Scientist: An arginine stands out at this site, reaching from a target helix into a cluster of nanobody side chains. The target is a Mor transcription activator domain-containing protein from Desulfovibrio.

Its sequence is: MGAYSERGKEILNTVTSIIDQEATKGTPGLGKRVADIIADQFGGQQIYLPFDRERRDARIFAEYRGDNIHAIASKYRVSTHQVYKIVQREKAKRRQKQTLLPGVRIGQQQ

The starting nanobody is: QVQLVESGGGLVQAGGSLRLSCAASGSISNFLVMGWYRQAPGKERELVAAIIGGEITSYADSVKGRFTISRDNAKNTVYLQMNSLKPEDTAVYYCNFAKFPRGSKFGDVEDYWGKGTPVTVSS

In silico complex, binder last:
């Protein structure tokens, strides 16, 4: 599964912005309305959610300090065992990426 | 495949009203976003109004209080009621419907655009 296209990202950003505005207003029943949208879009089908997992895992790694594993587990609704596994996997990814980048130009050109 | 056809544009004096229609060739009940964009000459396309999940509406600041987006599922049509029009509203207006396809493990957006309907607001 690859990344969203630029148009897919634009749509998701638009939806996110609109929902954030409703939350700021304190719109009653917003949680149910959002849940209904999700159900209508994905209800009754098997879906593959690698994008959500990848974002979740990156956020978990960014927030992890060692002493906050239970807070992270509660926040992301995963076990502490899963938090540990995620952190180790993300560390390994970053070590591999660092090894592959010496002298590699990070460019907007191609 | 869904085709979108806009209508209702034209020339109107400042302070006037127009109602744009976007008729879809199929059901509109499963789109995540149904909305209107506009593009004036020499400017970038901007989102004017949108319906999210058929229920939540949103408007650009420049049109709040003057424009109303609505839908009629029985006619597979989305409307943009434009009141108190200003010369700054002059643009080509495009309807856009977008969804993430069911049953696809790739999960990227499908979006559909009309060809646009020009609106000119004279002073």
């Amino acid at each position: 599964m690859g990344a969203y296209s630029e148009r897919g990202k634009e749509i998701l950003n638009t939806v996110t912005s609109i929902i954030d505005q409703e939350a700021t207003k304190g719109t009653p029943g917003l949680g149910k309305r959002v849940a209904d949208i999700i159900a209508d879009q994905f209800g009754g089908q098997q879906i593959y959610l690698p994008f959500d997992r990848e974002r979740r895992d990156a956020r978990i790694f960014a927030e992890y300090r060692g002493d906050n594993i239970h807070a992270i587990a509660s926040k992301y609704r995963v076990s502490t065992h899963q938090v540990y596994k995620i952190v180790q996997r993300e560390k390994a990814k970053r070590r591999q990426k660092q090894t592959l980048l010496p002298g590699v130009r990070i460019g907007q050109q191609q | 495949q869904v085709q979108l056809v806009e209508s209702g544009g034209g020339l109107v004096q400042a302070g006037g009203s127009l109602r744009l229609s976007c008729a879809a060739s199929g059901s509109i009940s499963n789109f995540l976003v149904m909305g209107w964009y506009r593009q004036a000459p020499g400017k970038e396309r901007e989102l004017v109004a949108a319906i999210i999940g058929g229920e939540i509406t949103s408007y650009a600041d420049s049109v709040k209080g003057r424009f109303t987006i609505s839908r009629d599922n029985a006619k597979n049509t989305v409307y943009l009621q434009m009141n108190s029009l200003k010369p700054e509203d002059t643009a080509v207006y495009y309807c856009n419907f977008a969804k993430f396809p069911r049953g696809s493990k790739f999960g990227d957006v499908e979006d559909y655009w009309g060809k646009g309907t020009p609106v000119t607001v004279s002073s």

Colleague: That is target R7, which hydrogen-bonds to binder Y37 and N96, forms a salt bridge with D111 and rests against W113. Numbering runs sequentially along each chain, without an antibody scheme. Every structure and binding effect we discuss is computed, not measured.

Scientist: Each candidate alters the parent sequence, meaning the best binder so far. Binder F100, in CDR3, lies against target Y4 and L12. Does F100Q make the binder stick better?

Colleague: No, predicted binding is worse, so the parent sequence stays. No reliable pose emerges. In this setting, polar glutamine may be a poor replacement for the ring's hydrophobic packing.

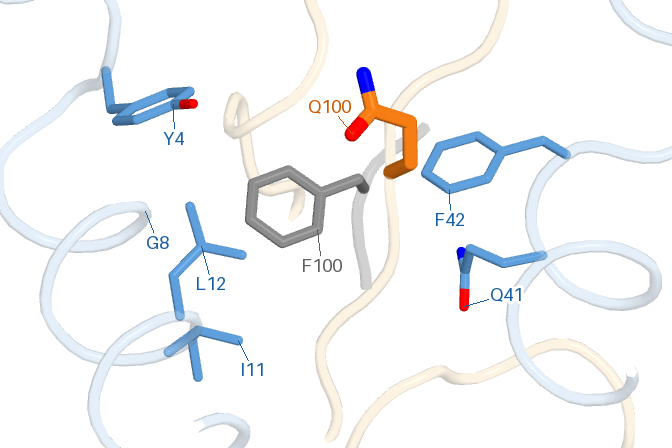
F100Q near target Y4, L12 and F42, with the old side chain gray, the new one orange and target residues blue. In every panel, a dashed line is a polar contact in that particular model; only those that persist from model to model count as bonds in the text.

Scientist: Binder G53 grazes target I37, F106 contacts M1, and G107 grazes Y4. Does G53F/F106M/G107S sacrifice binding strength?

Colleague: Yes, predicted strength is sacrificed, and the pose is uncertain. Replacing two glycines could restrict the loops, but no substitution can be blamed individually.

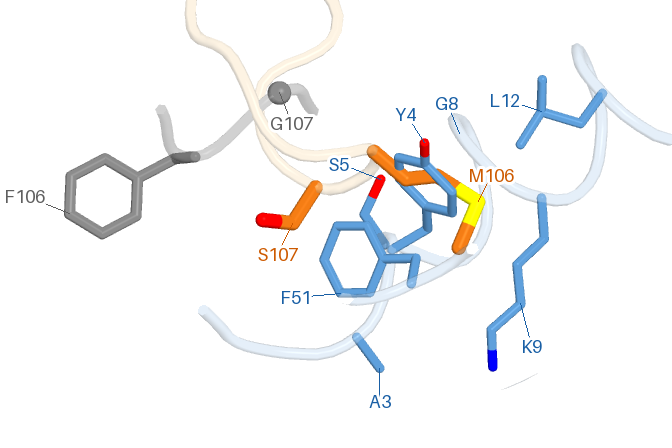
F106M and G107S laid onto the earlier pose, near target Y4, S5 and L12.

Scientist: In CDR2, I52 touches target V15 and I18, G54 has no stable partner, and I56 touches E22. Does I52L/G54E/I56L compromise binding?

Colleague: No, it's a predicted improvement and becomes the parent sequence. L52 keeps its contacts and adds target I19 and I37, L56 spans E22, L30 and R33, and E54 stays unengaged. Binder L47 and A50 now meet target T14 and I18 respectively, and the T57 backbone bonds to E22, though some CDR1 and CDR3 contacts go. Leucine branches farther from the backbone than isoleucine and may fit better between these helices, but the gain belongs to the set.

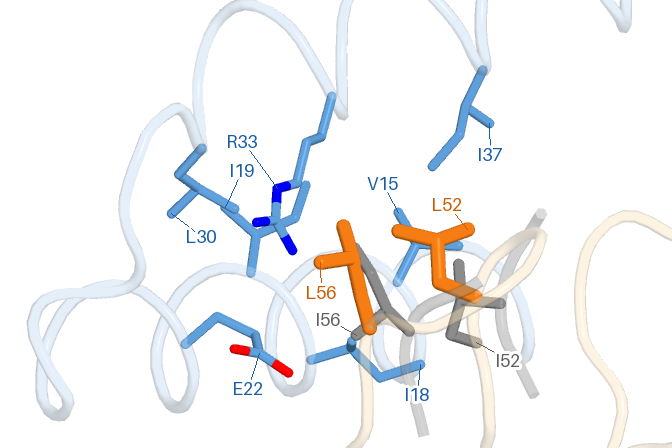
I52L and I56L among target V15, I18, I19, E22, L30, R33 and I37.

Scientist: Binder S58, also in CDR2, now sits against target I18 and Q21. What's the likely effect of S58G?

Colleague: A predicted gain in binding, so it joins the parent sequence. G58 only brushes those residues, and binder A50 loses its packing against I18. The contacts don't explain the gain; perhaps glycine lets the strand settle with less strain.

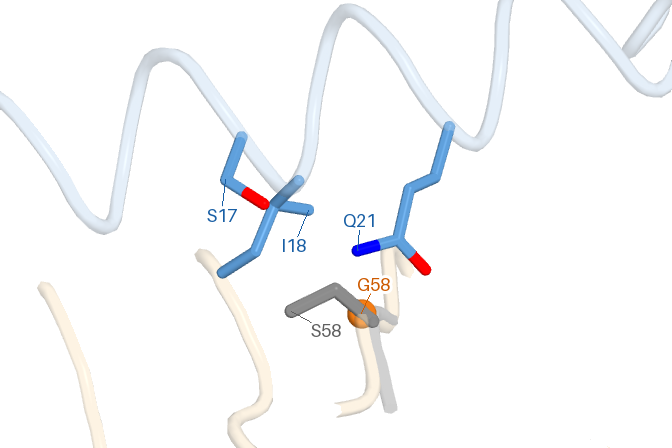
S58G beside target S17, I18 and Q21.

Scientist: Binder A50 lightly touches target T14 and I18, while E55 forms a salt bridge with R33. Would A50L/E55P outcompete the parent sequence?

Colleague: No, it is predicted to lose by a wide margin, with no dependable pose. Proline removes the charge that pairs with target R33 and may distort CDR2, while leucine could crowd the helix.

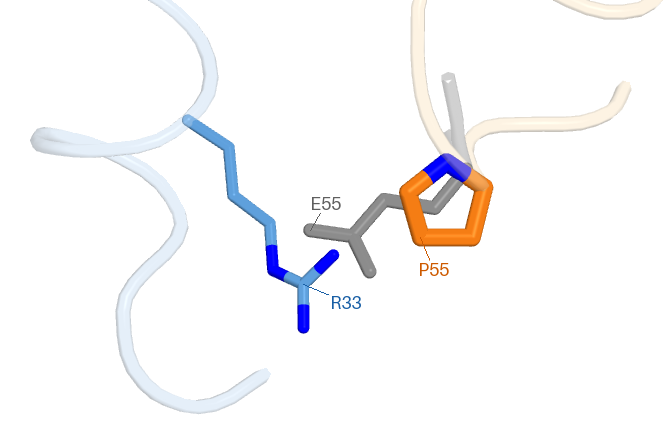
E55P beside target R33.

Scientist: The backbone of binder Y59 bonds to target Q21, and K105 in CDR3 leans on Y48. Would swapping in Y59R/K105P be an upgrade?

Colleague: No, more of a wash in the predictions, so neither is kept. R59 retains the bond, which needs no particular side chain. P105 disengages, and binder F106 loses its L12 contact and its backbone bond to Y48, suggesting those interactions are dispensable.

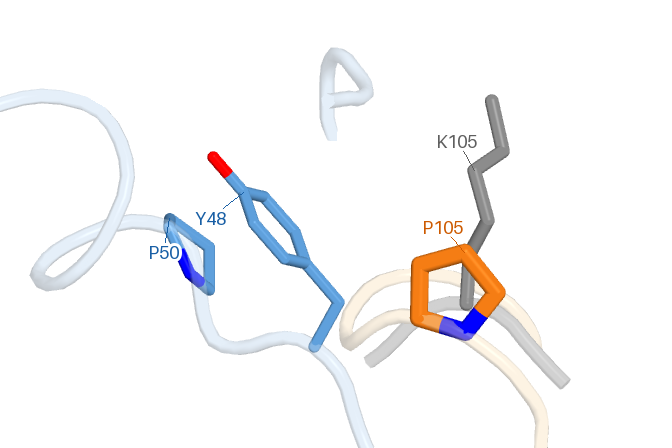
K105P near target Y48 and P50.

Scientist: Binder M34 in CDR1 has no lasting contact, and F100 now lies against target I11 and F42. Does M34I/F100Q make the binder stick better?

Colleague: No, predicted binding stays roughly where it was, and the parent sequence stands. I34 remains unengaged and Q100 keeps only F42. Binder V33 picks up target I11, while F106 releases P50. The ring at 100 seems less necessary in this background.

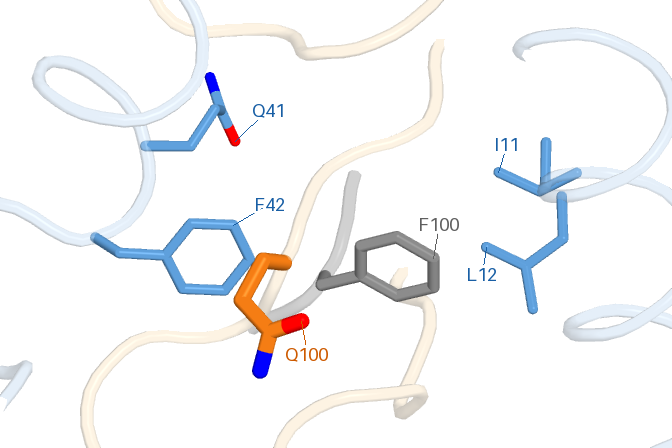
F100Q near target I11, L12, Q41 and F42.

Scientist: Binder L32 in CDR1 rests on target Q41, and G53 in CDR2 skims I37. Does L32T/G53L sacrifice strength?

Colleague: Yes, a great deal of predicted strength. T32 hardly reaches Q41. L53 does pack against I37, and binder V109 gains G8, but CDR3 loses the contacts from F100 to F42, R102 to Q45 and F106 to Y48. Bulk at 53 may shift the binder, or the shorter threonine may weaken its support.

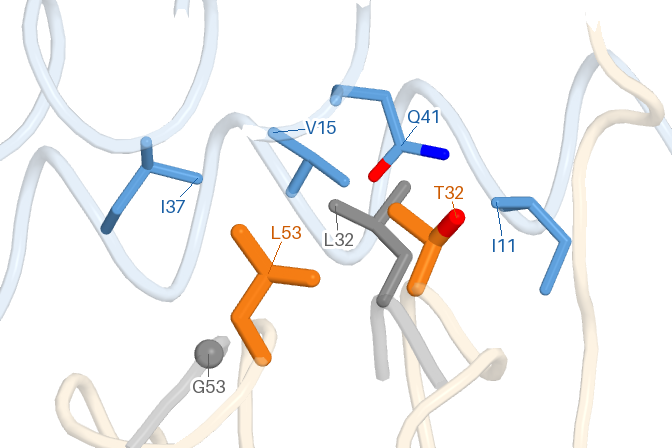
L32T and G53L near target I11, V15, I37 and Q41.

Scientist: Binder L56 contacts target E22, L30, R33 and I37, and F100 contacts I11 and F42. F106 nestles among Y4, L12, F42, L49 and P50, with its backbone bonded to Y48. Does L56D/F100Y/F106V compromise binding?

Colleague: Yes, severely, according to the prediction, and no trustworthy pose remains. Aspartate would put negative charge beside target E22 and a hydrophobic patch, while valine would fill less space than the F106 ring. Either could contribute, as could the tyrosine.

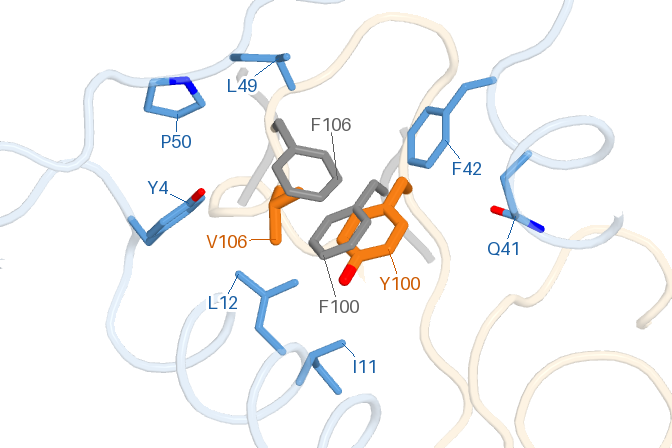
F106V and F100Y laid onto the earlier pose, near target Y4, I11, L12 and F42.

Scientist: Binder P101 has no steady partner, and K105 touches target Y48. What's the likely effect of P101R/K105P?

Colleague: No real change is predicted, so the pair is left behind. Neither new residue holds the target. Binder F106 again loses L12 and the Y48 bond, and V109 loses I11. This loop apparently tolerates some rearrangement.

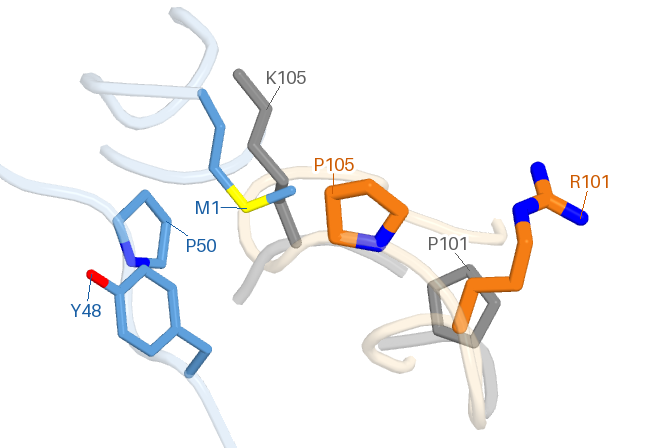
K105P and P101R with target M1, Y48 and P50.

Scientist: Binder T57 and G107 make backbone bonds to target E22 and S5 respectively, and F106 occupies its hydrophobic pocket. Would T57P/F106E/G107N outcompete the parent sequence?

Colleague: No, it would be expected to lose. P57 only brushes I18 and E22, while E106 and N107 make no lasting contact. Proline lacks a backbone hydrogen to donate, and glutamate suits a greasy pocket poorly, so both are plausible causes.

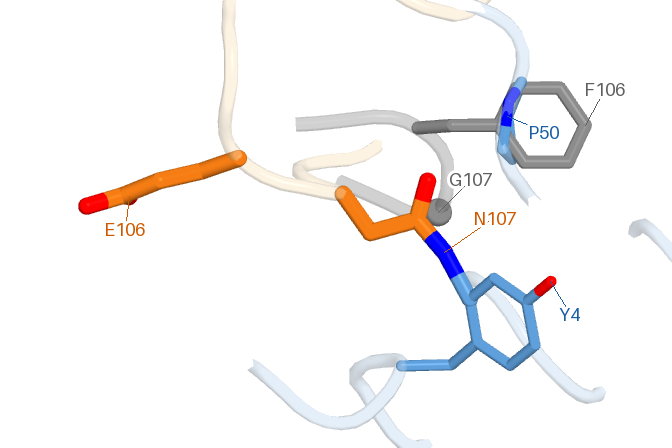
F106E and G107N near target Y4 and P50, with the old binder laid onto the new pose.

Scientist: Binder E55 pairs with target R33, G58 skims I18 and Q21, and Y59 bonds to Q21 through its backbone. Suppose someone swaps in E55Y/G58D/Y59H. Is that an upgrade?

Colleague: No, a steep predicted downgrade, without a credible pose. Tyrosine cannot make the salt bridge, and aspartate would bring charge close to hydrophobic I18. Those are likely liabilities, though this candidate cannot separate them.

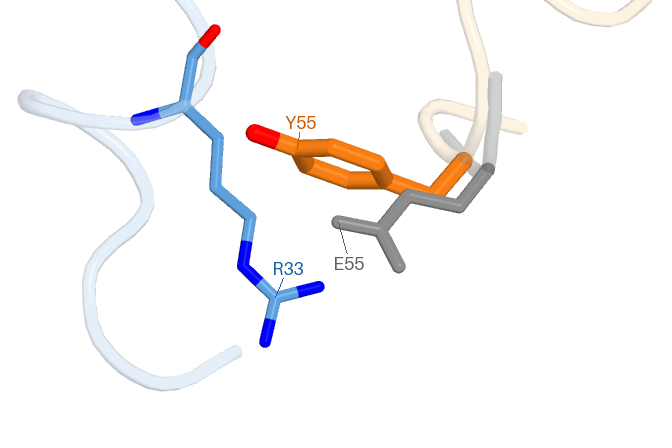
E55Y laid onto the earlier pose beside target R33.

Scientist: Binder T57 has its backbone bond to target E22, A98 touches I11, and S104 grazes Y48. Does T57K/A98G/S104T make the binder stick better?

Colleague: No, computed binding is worse. K57 keeps the bond, G98 scarcely reaches I11, and T104 has no stable contact. Binder F106 loses L12 and the Y48 bond, but those losses are tolerated elsewhere. The contacts give no clear explanation; glycine might make CDR3 too flexible.

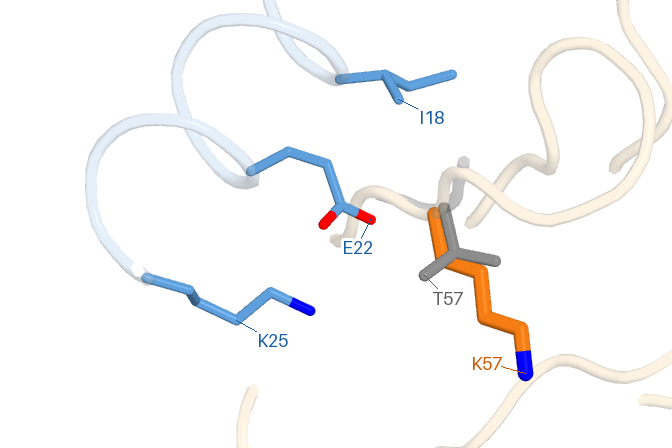
T57K near target I18, E22 and K25.

Scientist: Binder V33 in CDR1 lightly touches target I11, T14 and V15. F100 contacts I11 and F42, and F106 fills the pocket around L12. Does V33L/F100Y/F106T sacrifice strength?

Colleague: Yes, predicted strength falls sharply. L33 packs against I11 and T14, but Y100 keeps only F42 and T106 disengages. Binder A98 also loses I11, and R102 loses Q45. A small polar threonine probably cannot replace the ring, although the other substitutions may share the blame.

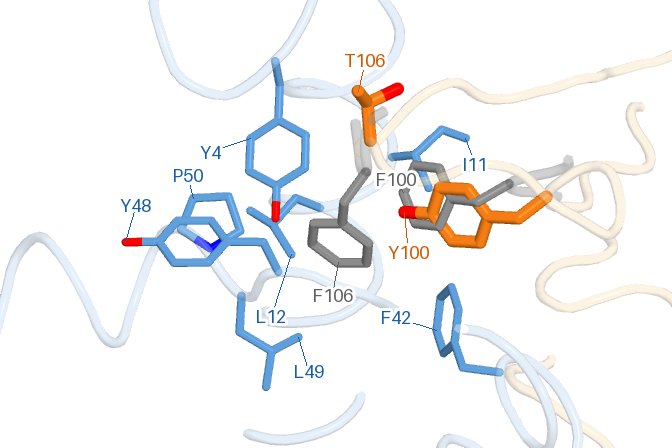
F106T and F100Y among target Y4, I11, L12, F42 and Y48.

Scientist: Binder F31 in CDR1 brushes target Q41, A98 touches I11, and the G107 backbone bonds to S5. Does F31G/A98N/G107M compromise binding?

Colleague: Yes, modelled binding is compromised. G31 gains a backbone bond to Q41 and N98 still meets I11, but M107 loses S5, and binder F106 lets go of F42, Y48 and L49. Glycine at 107 may help position the neighbouring ring.

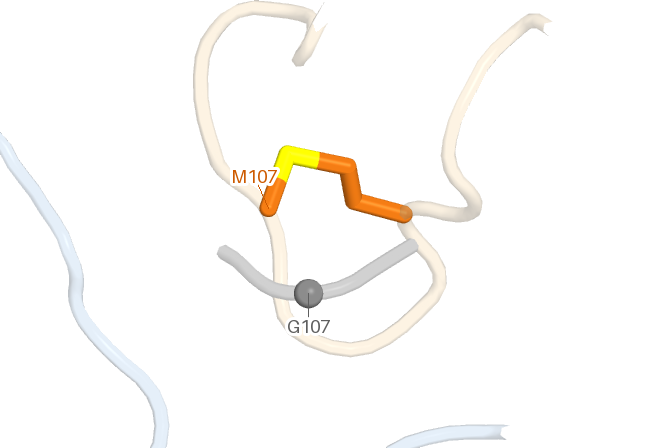
G107M, with the old binder laid onto the new pose.

Scientist: Binder F100 rests on target I11 and F42, while P101 touches nothing consistently. What's the likely effect of F100Q/P101R?

Colleague: A predicted gain, and this becomes the parent sequence. Q100 lies against Q41 and F42, while R101 has no steady partner. Binder K105 now bonds to the target's A3 backbone and touches Y4. F106 trades its Y4 packing and Y48 bond for a backbone bond to Y4, and A98 releases I11. The pair may reseat CDR3 toward the target's N-terminus. Neither substitution brings a gain in its earlier candidates, so the benefit seems to depend on context.

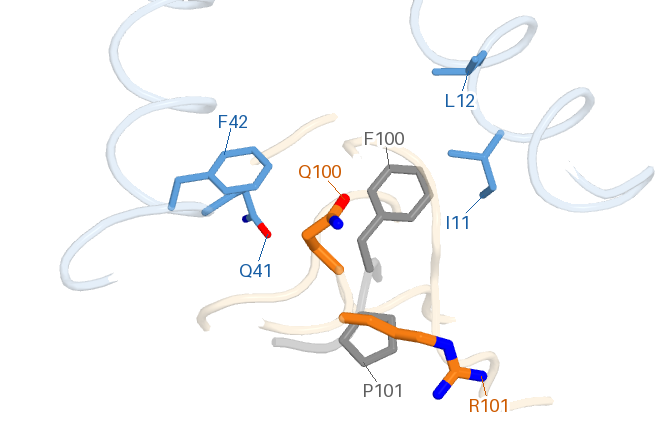
F100Q and P101R near target I11, L12, Q41 and F42.

Scientist: Which design comes out best overall?

Colleague: The one carrying I52L/G54E/I56L/S58G/F100Q/P101R. It is predicted to bind far better than the start, with a confidently modelled interface.

Its sequence is: QVQLVESGGGLVQAGGSLRLSCAASGSISNFLVMGWYRQAPGKERELVAAILGEELTGYADSVKGRFTISRDNAKNTVYLQMNSLKPEDTAVYYCNFAKQRRGSKFGDVEDYWGKGTPVTVSS

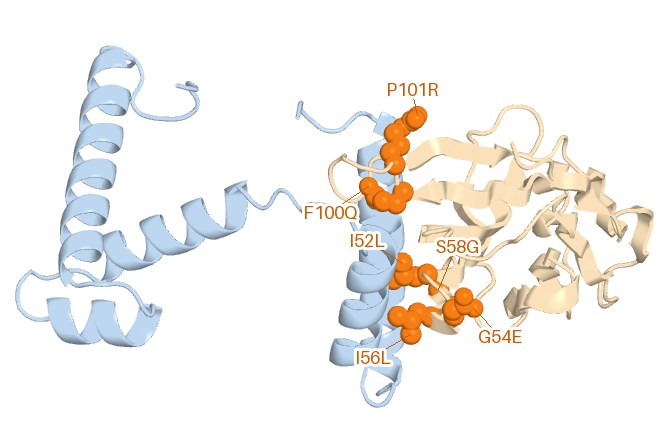
The whole final complex, with the target pale blue, the binder pale orange and side chains that differ from the start as orange spheres.

Scientist: So what does this target want from a binder?

Colleague: The predictions favor two hydrophobic anchors. In CDR2, leucines at 52 and 56 cover the target's helical surface around V15, I18, I19, L30 and I37. In CDR3, F106 sits against target L12, V15 and F42. They also favor glycine at binder position 58 and, in this background, Q100 together with R101.

Polar contacts surround those anchors. Binder E55 pairs with target R33, R45 pairs with E10, and the backbones of T57, Y59 and G103 bond to E22, Q21 and Q45. Binder Y37, N96 and D111 still hold target R7, though no candidate tests them.

The predictions disfavor replacing binder F106 or E55, putting aspartate at 56 or 58, adding bulk at 50, 53 or 107, and changing A98. Each of those warnings comes from combined substitutions, so it marks a suspect rather than a proven cause. The favored binder keeps its hydrophobic side chains on the target's hydrophobic patches and an acidic partner at both R7 and R33.